# Designing a minibinder against FliW

The target is flagellar assembly factor FliW from Borrelia recurrentis.

Target sequence: MKNKFSIKVKFPEGILGFEDIKEFIIKDSAHKPFSIMQSINGEINFLVTSPFNFLEKYLPNIENKDWLDIQAENENEKVILCIINMHVKNYKEITANLKAPIILNKKKLIGKQAISTNEEHYLRYRVFKE

Starting binder: MRRRRSRSKGETREERLEDFMEEFEEIVEELEKSGELESFKESTYLQWRRAFKELFGEPPEDE

Folding the sequences together gives this model.
């Protein structure tokens, strides 16, 4: 059986560039570890993944207020995803948005886009270093 | 961590990154076949431009 696990997550403030979209579907892809984050009408689509899939350490400075905004009290509720920038000419040049990660409460199904204050986090972090 | 796995599953950091790239290439091909790839590219581009503007001011003009 194909694992078509999907959840509908509320984004009360949307995300940067799509502030009027208040809900996204986050669903597993057939290609681990990537998930798809998609608007309800299917027109807005992001490829997302945990930064820990390509980094040994990812220590974002996400303020407690951002976690409280999505009611995330316990570590087992917290999820961090980054958007993969697919607007590239060569797939070895893909980048990840480590500066503005997507954070989720996986129990209450609330998310927002946060800003990491860690100065080593870039909007276009090269996933493959060459 | 000791596991009986093929080398294509990545045991070292470098091998895990190779597996990650292979999965990425496969999902891009899947999206291309379904006709969805351009939506992902456009969504990502618009998101990046808005994030850039929020953090640094007007982004460079793009074509």
């Amino acid at each position: 059986m194909k694992n078509k696990f999907s959840i509908k997550v509320k984004f009360p403030e949307g995300i940067l560039g799509f502030e009027d979209i208040k809900e996204f579907i986050i669903k597993d892809s057939a290609h681990k570890p990537f998930s798809i984050m998609q608007s309800i009408n299917g027109e807005i689509n992001f490829l997302v993944t945990s930064p820990f899939n390509f980094l040994e350490k990812y220590l974002p400075n996400i303020e407690n207020k951002d976690w409280l905004d999505i009611q995330a009290e316990n570590e087992n509720e917290k999820v961090i995803l980054c958007i993969i920038n697919m607007h590239v000419k060569n797939y070895k040049e893909i980048t990840a948005n480590l500066k503005a990660p997507i954070i989720l409460n996986k129990k209450k199904l609330i998310g927002k886009q946060a800003i990491s204050t860690n100065e080593e986090h870039y909007l276009r972090y090269r996933v493959f270093k060459e | 961590m000791r596991r009986r796995r093929s080398r294509s599953k990545g045991e070292t950091r470098e091998e895990r990154l190779e597996d990650f790239m292979e999965e990425f290439e496969e999902i891009v091909e899947e999206l291309e076949k379904s006709g969805e790839l351009e939506s992902f590219k456009e969504s990502t581009y618009l998101q990046w431009r808005r994030a850039f503007k929020e953090l640094f001011g007007e982004p460079p003009e793009d074509e």

All structures and effects on binding described here were computed, not measured.

## Helix 2 and the aromatic patch beside helix 1

The first variant was K41->I, in the binder's helix 2, where lysine lay against target M86. Predicted binding was unchanged. Isoleucine kept M86 and added target H87, so the charge appeared dispensable.

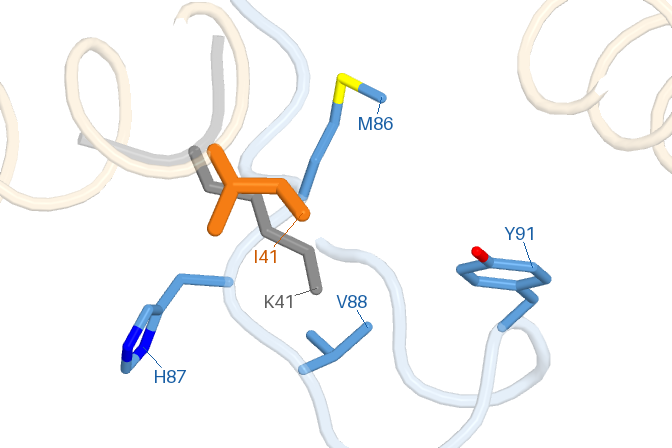
K41->I near target M86 and H87, with the old side chain gray, the new one orange and the target blue. These views use one predicted model apiece and draw its polar contacts as dashes; only those that persist from model to model count as bonds in the text.

Next came R50->E with E54->A. Both original residues touched target L16, and R50 also met G17 and formed a salt bridge with E19. Predicted affinity held steady. E50 retained only G17, and A54 just grazed L16, suggesting that this edge contributed little or that the changes offset each other.

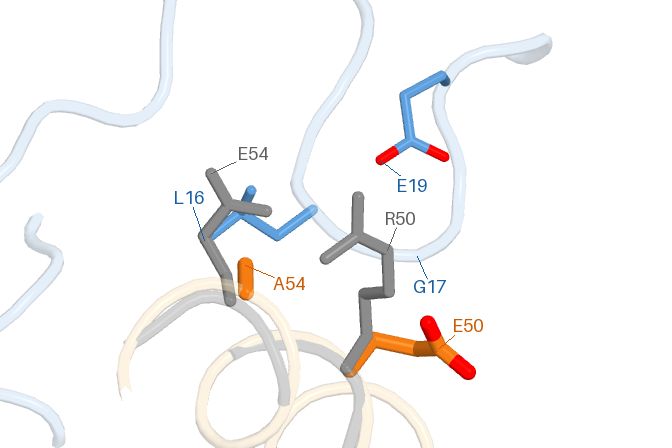
R50->E and E54->A beside target L16, G17 and E19.

L55->M replaced a leucine resting on target K99, I115 and L123. The variant was predicted to bind about as well as the template, still the starting design. Methionine, similarly hydrophobic, covered the same residues.

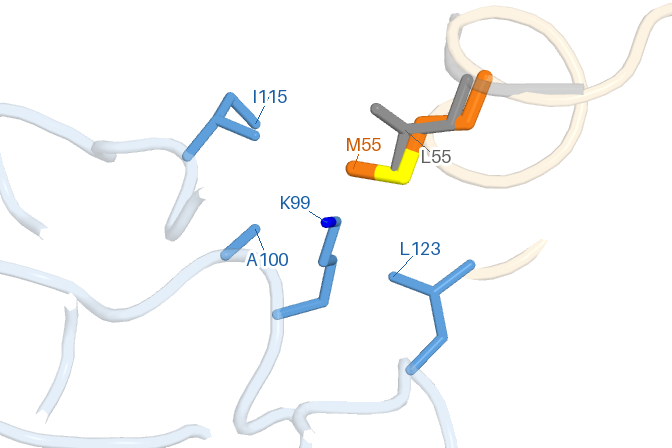
L55->M among target K99, I115 and L123.

In helix 1, M21->F altered a contact with target K92 and F128. Predicted binding stayed level. The ring kept both partners and reached target Y91, to no apparent benefit.

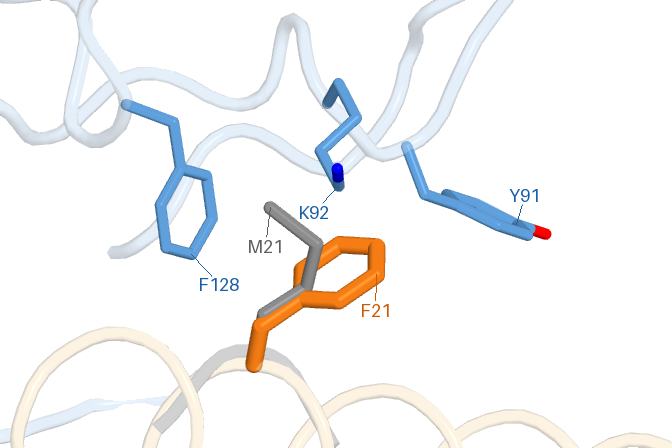
M21->F with target Y91, K92 and F128.

Q47->N shortened a helix 2 glutamine that hydrogen-bonded to the target's L16 backbone and Q113 while touching F18, F46 and I83. Predicted affinity rose, and this became the template. Asparagine kept both hydrogen bonds and the F46 contact, while binder F24, E25 and K41 picked up target I84, Y91 and H87, respectively. Making the same bonds with a shorter side chain may have let the helices settle more favorably.

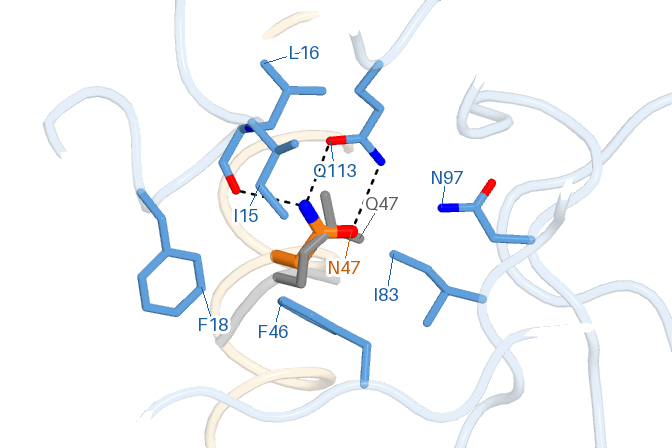
Q47->N with target L16, F18, F46, I83 and Q113.

## Around target H31

I27->L changed a helix 1 residue lying against target H31 and L47. It made no real difference to predicted binding. Leucine added target F34, while binder E26 lost its hydrogen bond to H31.

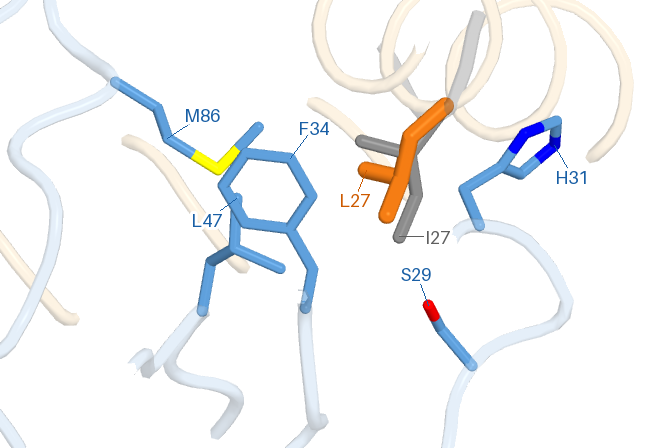
I27->L near target H31, F34 and L47.

E26->D shortened that same glutamate, which both touched and hydrogen-bonded to target H31. Predicted affinity was essentially the same. Aspartate kept the contact without the bond, which therefore seemed expendable.

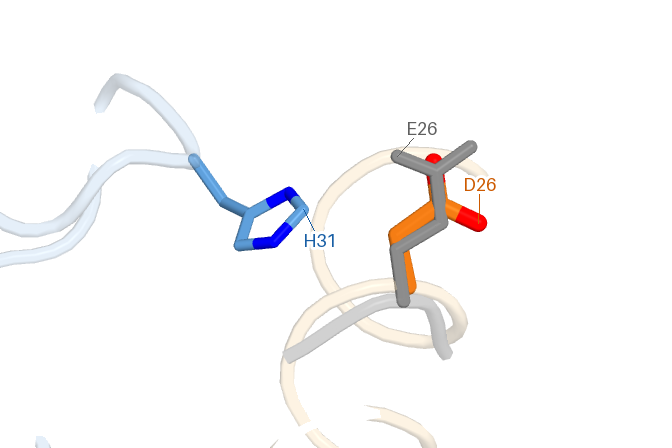
E26->D beside target H31.

Another variant paired E23->Q with L46->F. E23 hydrogen-bonded to target H31 and touched K32 and F34, while L46, in helix 2, rested on target F18. Predicted binding matched the template's. Both replacements preserved those contacts, consistent with an amide serving H31 as well as an acid.

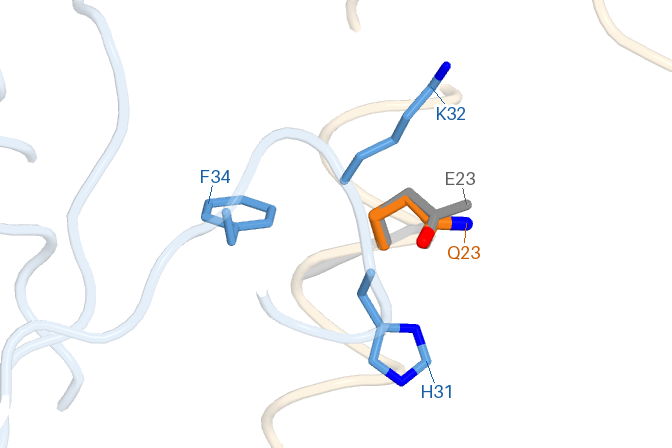
E23->Q with target H31, K32 and F34.

## The salt bridges and the start of helix 1

R16->K and R50->L replaced two binder arginines, which formed salt bridges with target E56 and E19, respectively. Predicted binding was weaker. K16 made no lasting contact, and L50 kept target L16 and G17 but could not pair with E19. Since the R50 bridge had been lost earlier without penalty, losing both together may have been the problem, though neither change was tested alone.

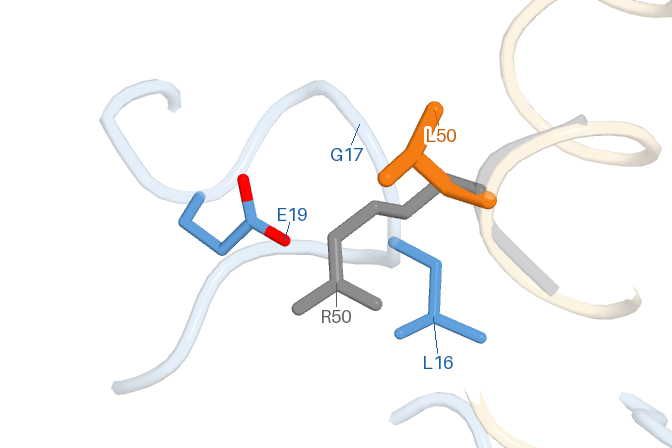
R50->L beside target L16, G17 and E19.

R16->A was then combined with L17->F, altering the bridge to target E56 and a leucine that touched target F54 and F128. Predicted affinity barely moved. A16 had no stable partner, and F17 exchanged F54 for V127 while keeping F128. The R16 bridge thus looked dispensable in this combination, with R50 still present.

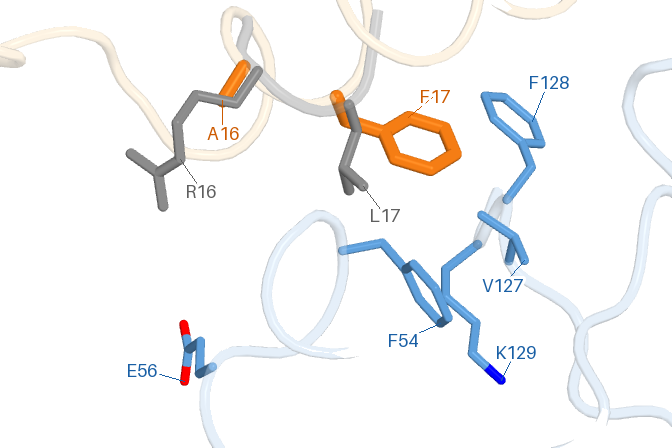
L17->F and R16->A near target F54, E56, V127 and F128.

L17->M changed only the leucine against target F54 and F128. The variant was predicted to bind comparably. Methionine kept both contacts, so this aromatic patch seemed to accept several hydrophobic shapes.

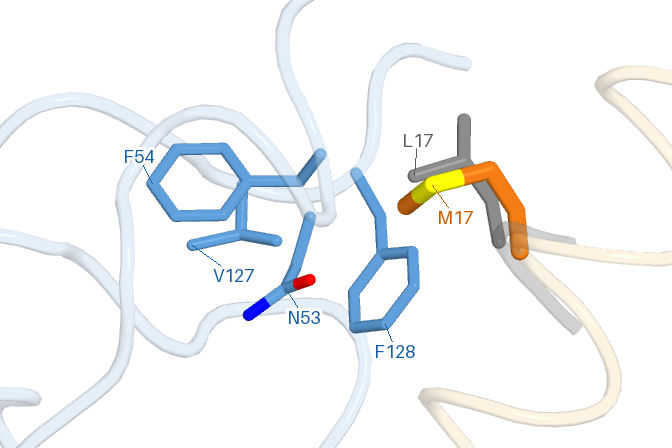
L17->M with target F54 and F128.

## The middle of helix 2 and the binder's tail

N47->R replaced the asparagine that touched target F46 and hydrogen-bonded to the L16 backbone and Q113. Predicted affinity fell sharply. Arginine lost all three interactions, instead bonding to the target's G17 backbone and touching F18. Binder S39 also lost its bond to the target's E43 backbone. The long, charged side chain probably did not fit the amide's site and disturbed the helix around it.

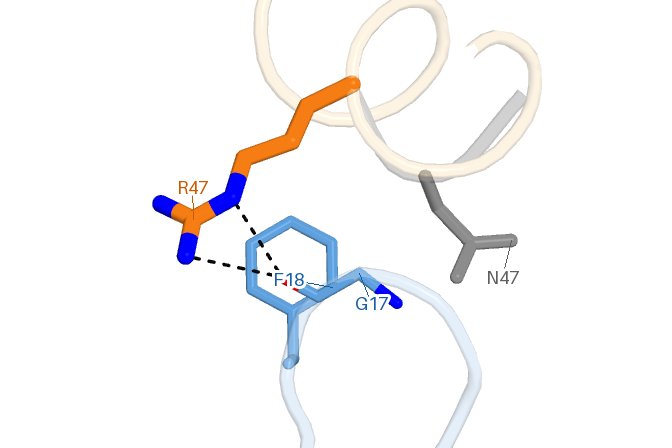
N47->R near target G17 and F18, with the old binder overlaid on the new pose.

Y45->R came with E63->Q. Y45 only brushed target R124, and E63, the binder's last residue, had no consistent contact. The pair was predicted to bind better and became the template. R45 just grazed target H87, while Q63 hydrogen-bonded to R124. That bond may have helped, but the changes were not separated, and the contacts did not explain why an amide would suit arginine better than an acid.

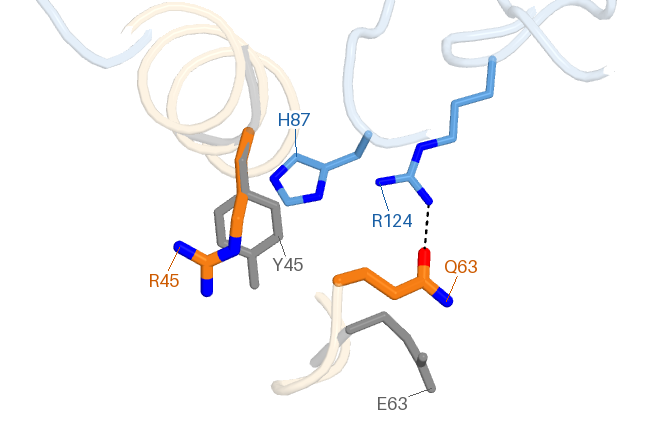
E63->Q and Y45->R with target H87 and R124.

M21->Y and W48->Y followed. M21 by then made only glancing contact with target Y91 and K92, whereas W48 lay against L123 and R124. This variant was predicted to bind worse. Y21 pressed more closely on its neighbors, and Y48 added target N85 and N97, with hydrogen bonds to the N97 and L123 backbones. However, binder Q63 lost its bond to R124, and A51 left L123. Those losses, or the smaller ring at 48, may have outweighed the gains, but neither change could be singled out.

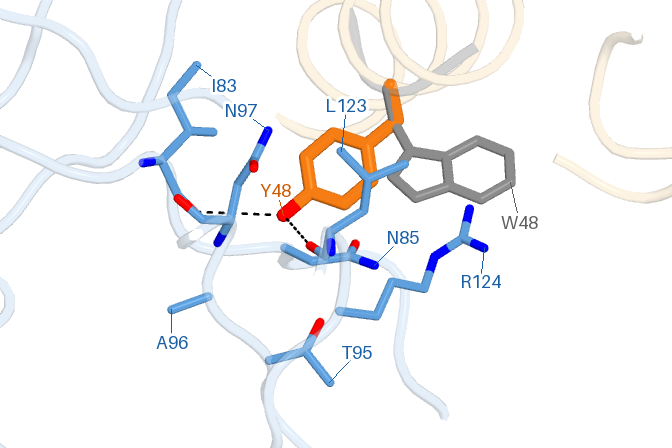
W48->Y among target N85, N97, L123 and R124.

S39->N and L55->E altered opposite ends of helix 2. S39 hydrogen-bonded to the target's E43 backbone and N45, and L55 touched K99 and L123. Predicted binding was little changed. N39 kept both bonds, while E55 gave up L123 and formed a salt bridge with K99, possibly an even trade.

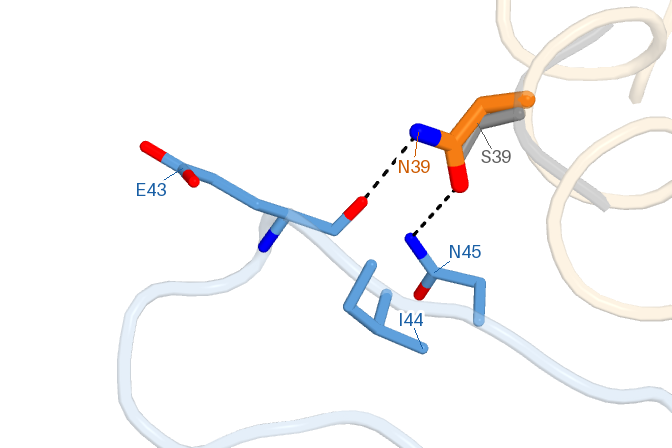
S39->N beside target E43, I44 and N45.

## The end of helix 1

E30->D shortened another glutamate hydrogen-bonded to target H31. Predicted affinity stayed where it was. Aspartate still made the bond, so length seemed unimportant here.

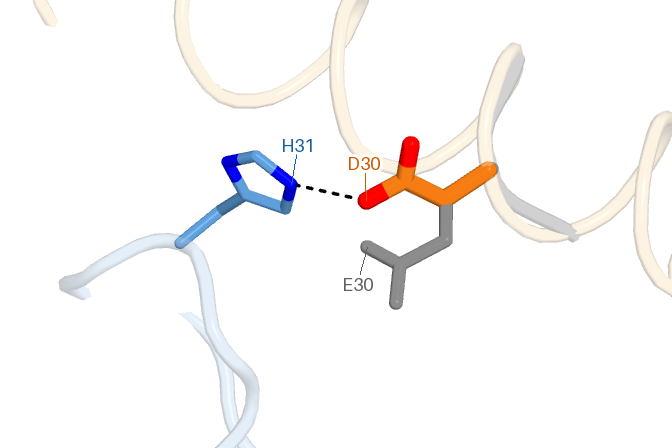
E30->D beside target H31.

I27->L was retried on the newer template, where isoleucine still touched target H31 and L47. Again, predicted binding did not shift. Leucine reached target F34 as before, suggesting that either isomer fitted.

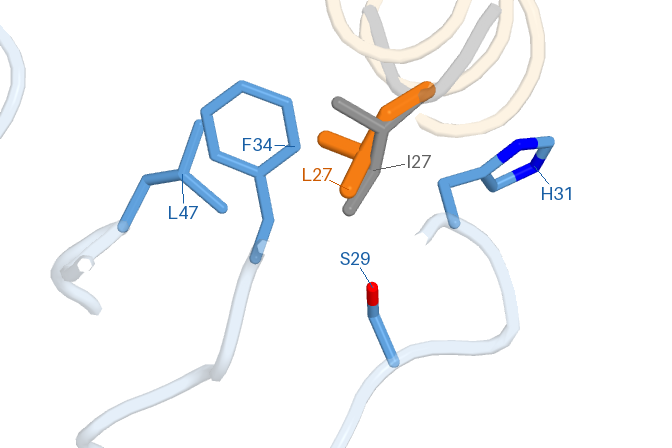
I27->L with target H31, F34 and L47.

E30->R reversed the charge of the glutamate bonded to target H31. Predicted binding remained similar. Arginine lost the bond and merely skimmed target A30 and H31, so this position probably contributed little.

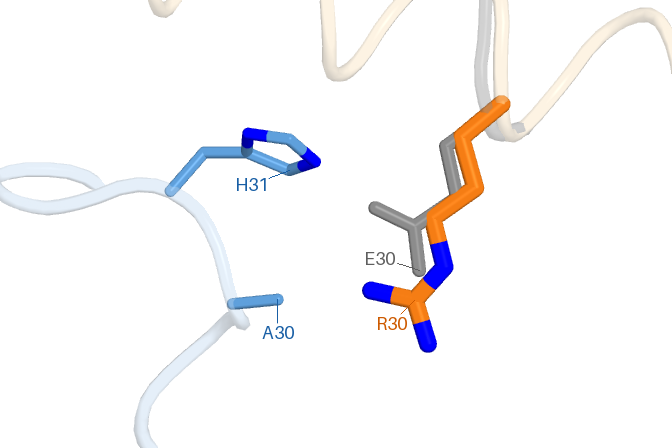
E30->R near target A30 and H31.

## What FliW wants from a binder

The best design carried Q47->N, Y45->R and E63->Q. It was predicted to bind better than the starting binder, with a confidently modelled interface.

Final binder: MRRRRSRSKGETREERLEDFMEEFEEIVEELEKSGELESFKESTRLNWRRAFKELFGEPPEDQ

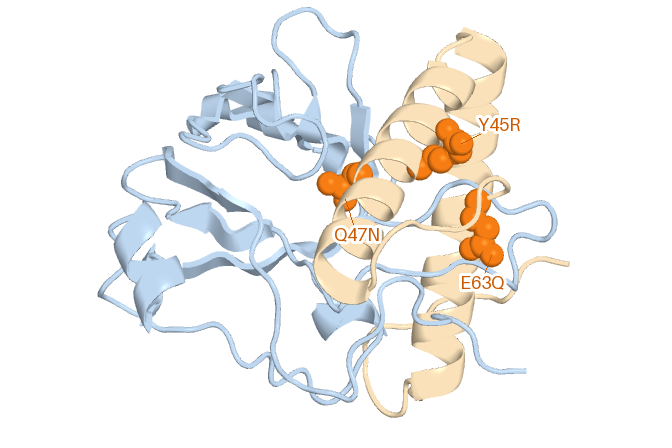
The final complex, with the target pale blue, the binder pale orange and the changed side chains as orange spheres.

The modelled interface rested on three binder phenylalanines: F20 against target P33, F34 and F54, F24 against L47, M86 and Y91, and F40 against I36, F46 and L47. None was varied, so the case for large hydrophobic residues there comes from contacts alone.

The predictions most clearly favor a short amide at binder position 47, bonding to the target's L16 backbone and Q113. They also favor R45 and Q63 as a pair and, more tentatively, keeping W48 against target L123 and R124. Binder positions 17 and 27 accepted other hydrophobic residues, 23 and 39 accepted amides, and 26, 30, 41 and 55 were permissive. The changes to avoid, according to the predictions, are arginine at 47, tyrosines at both 21 and 48, and replacing R16 and R50 together.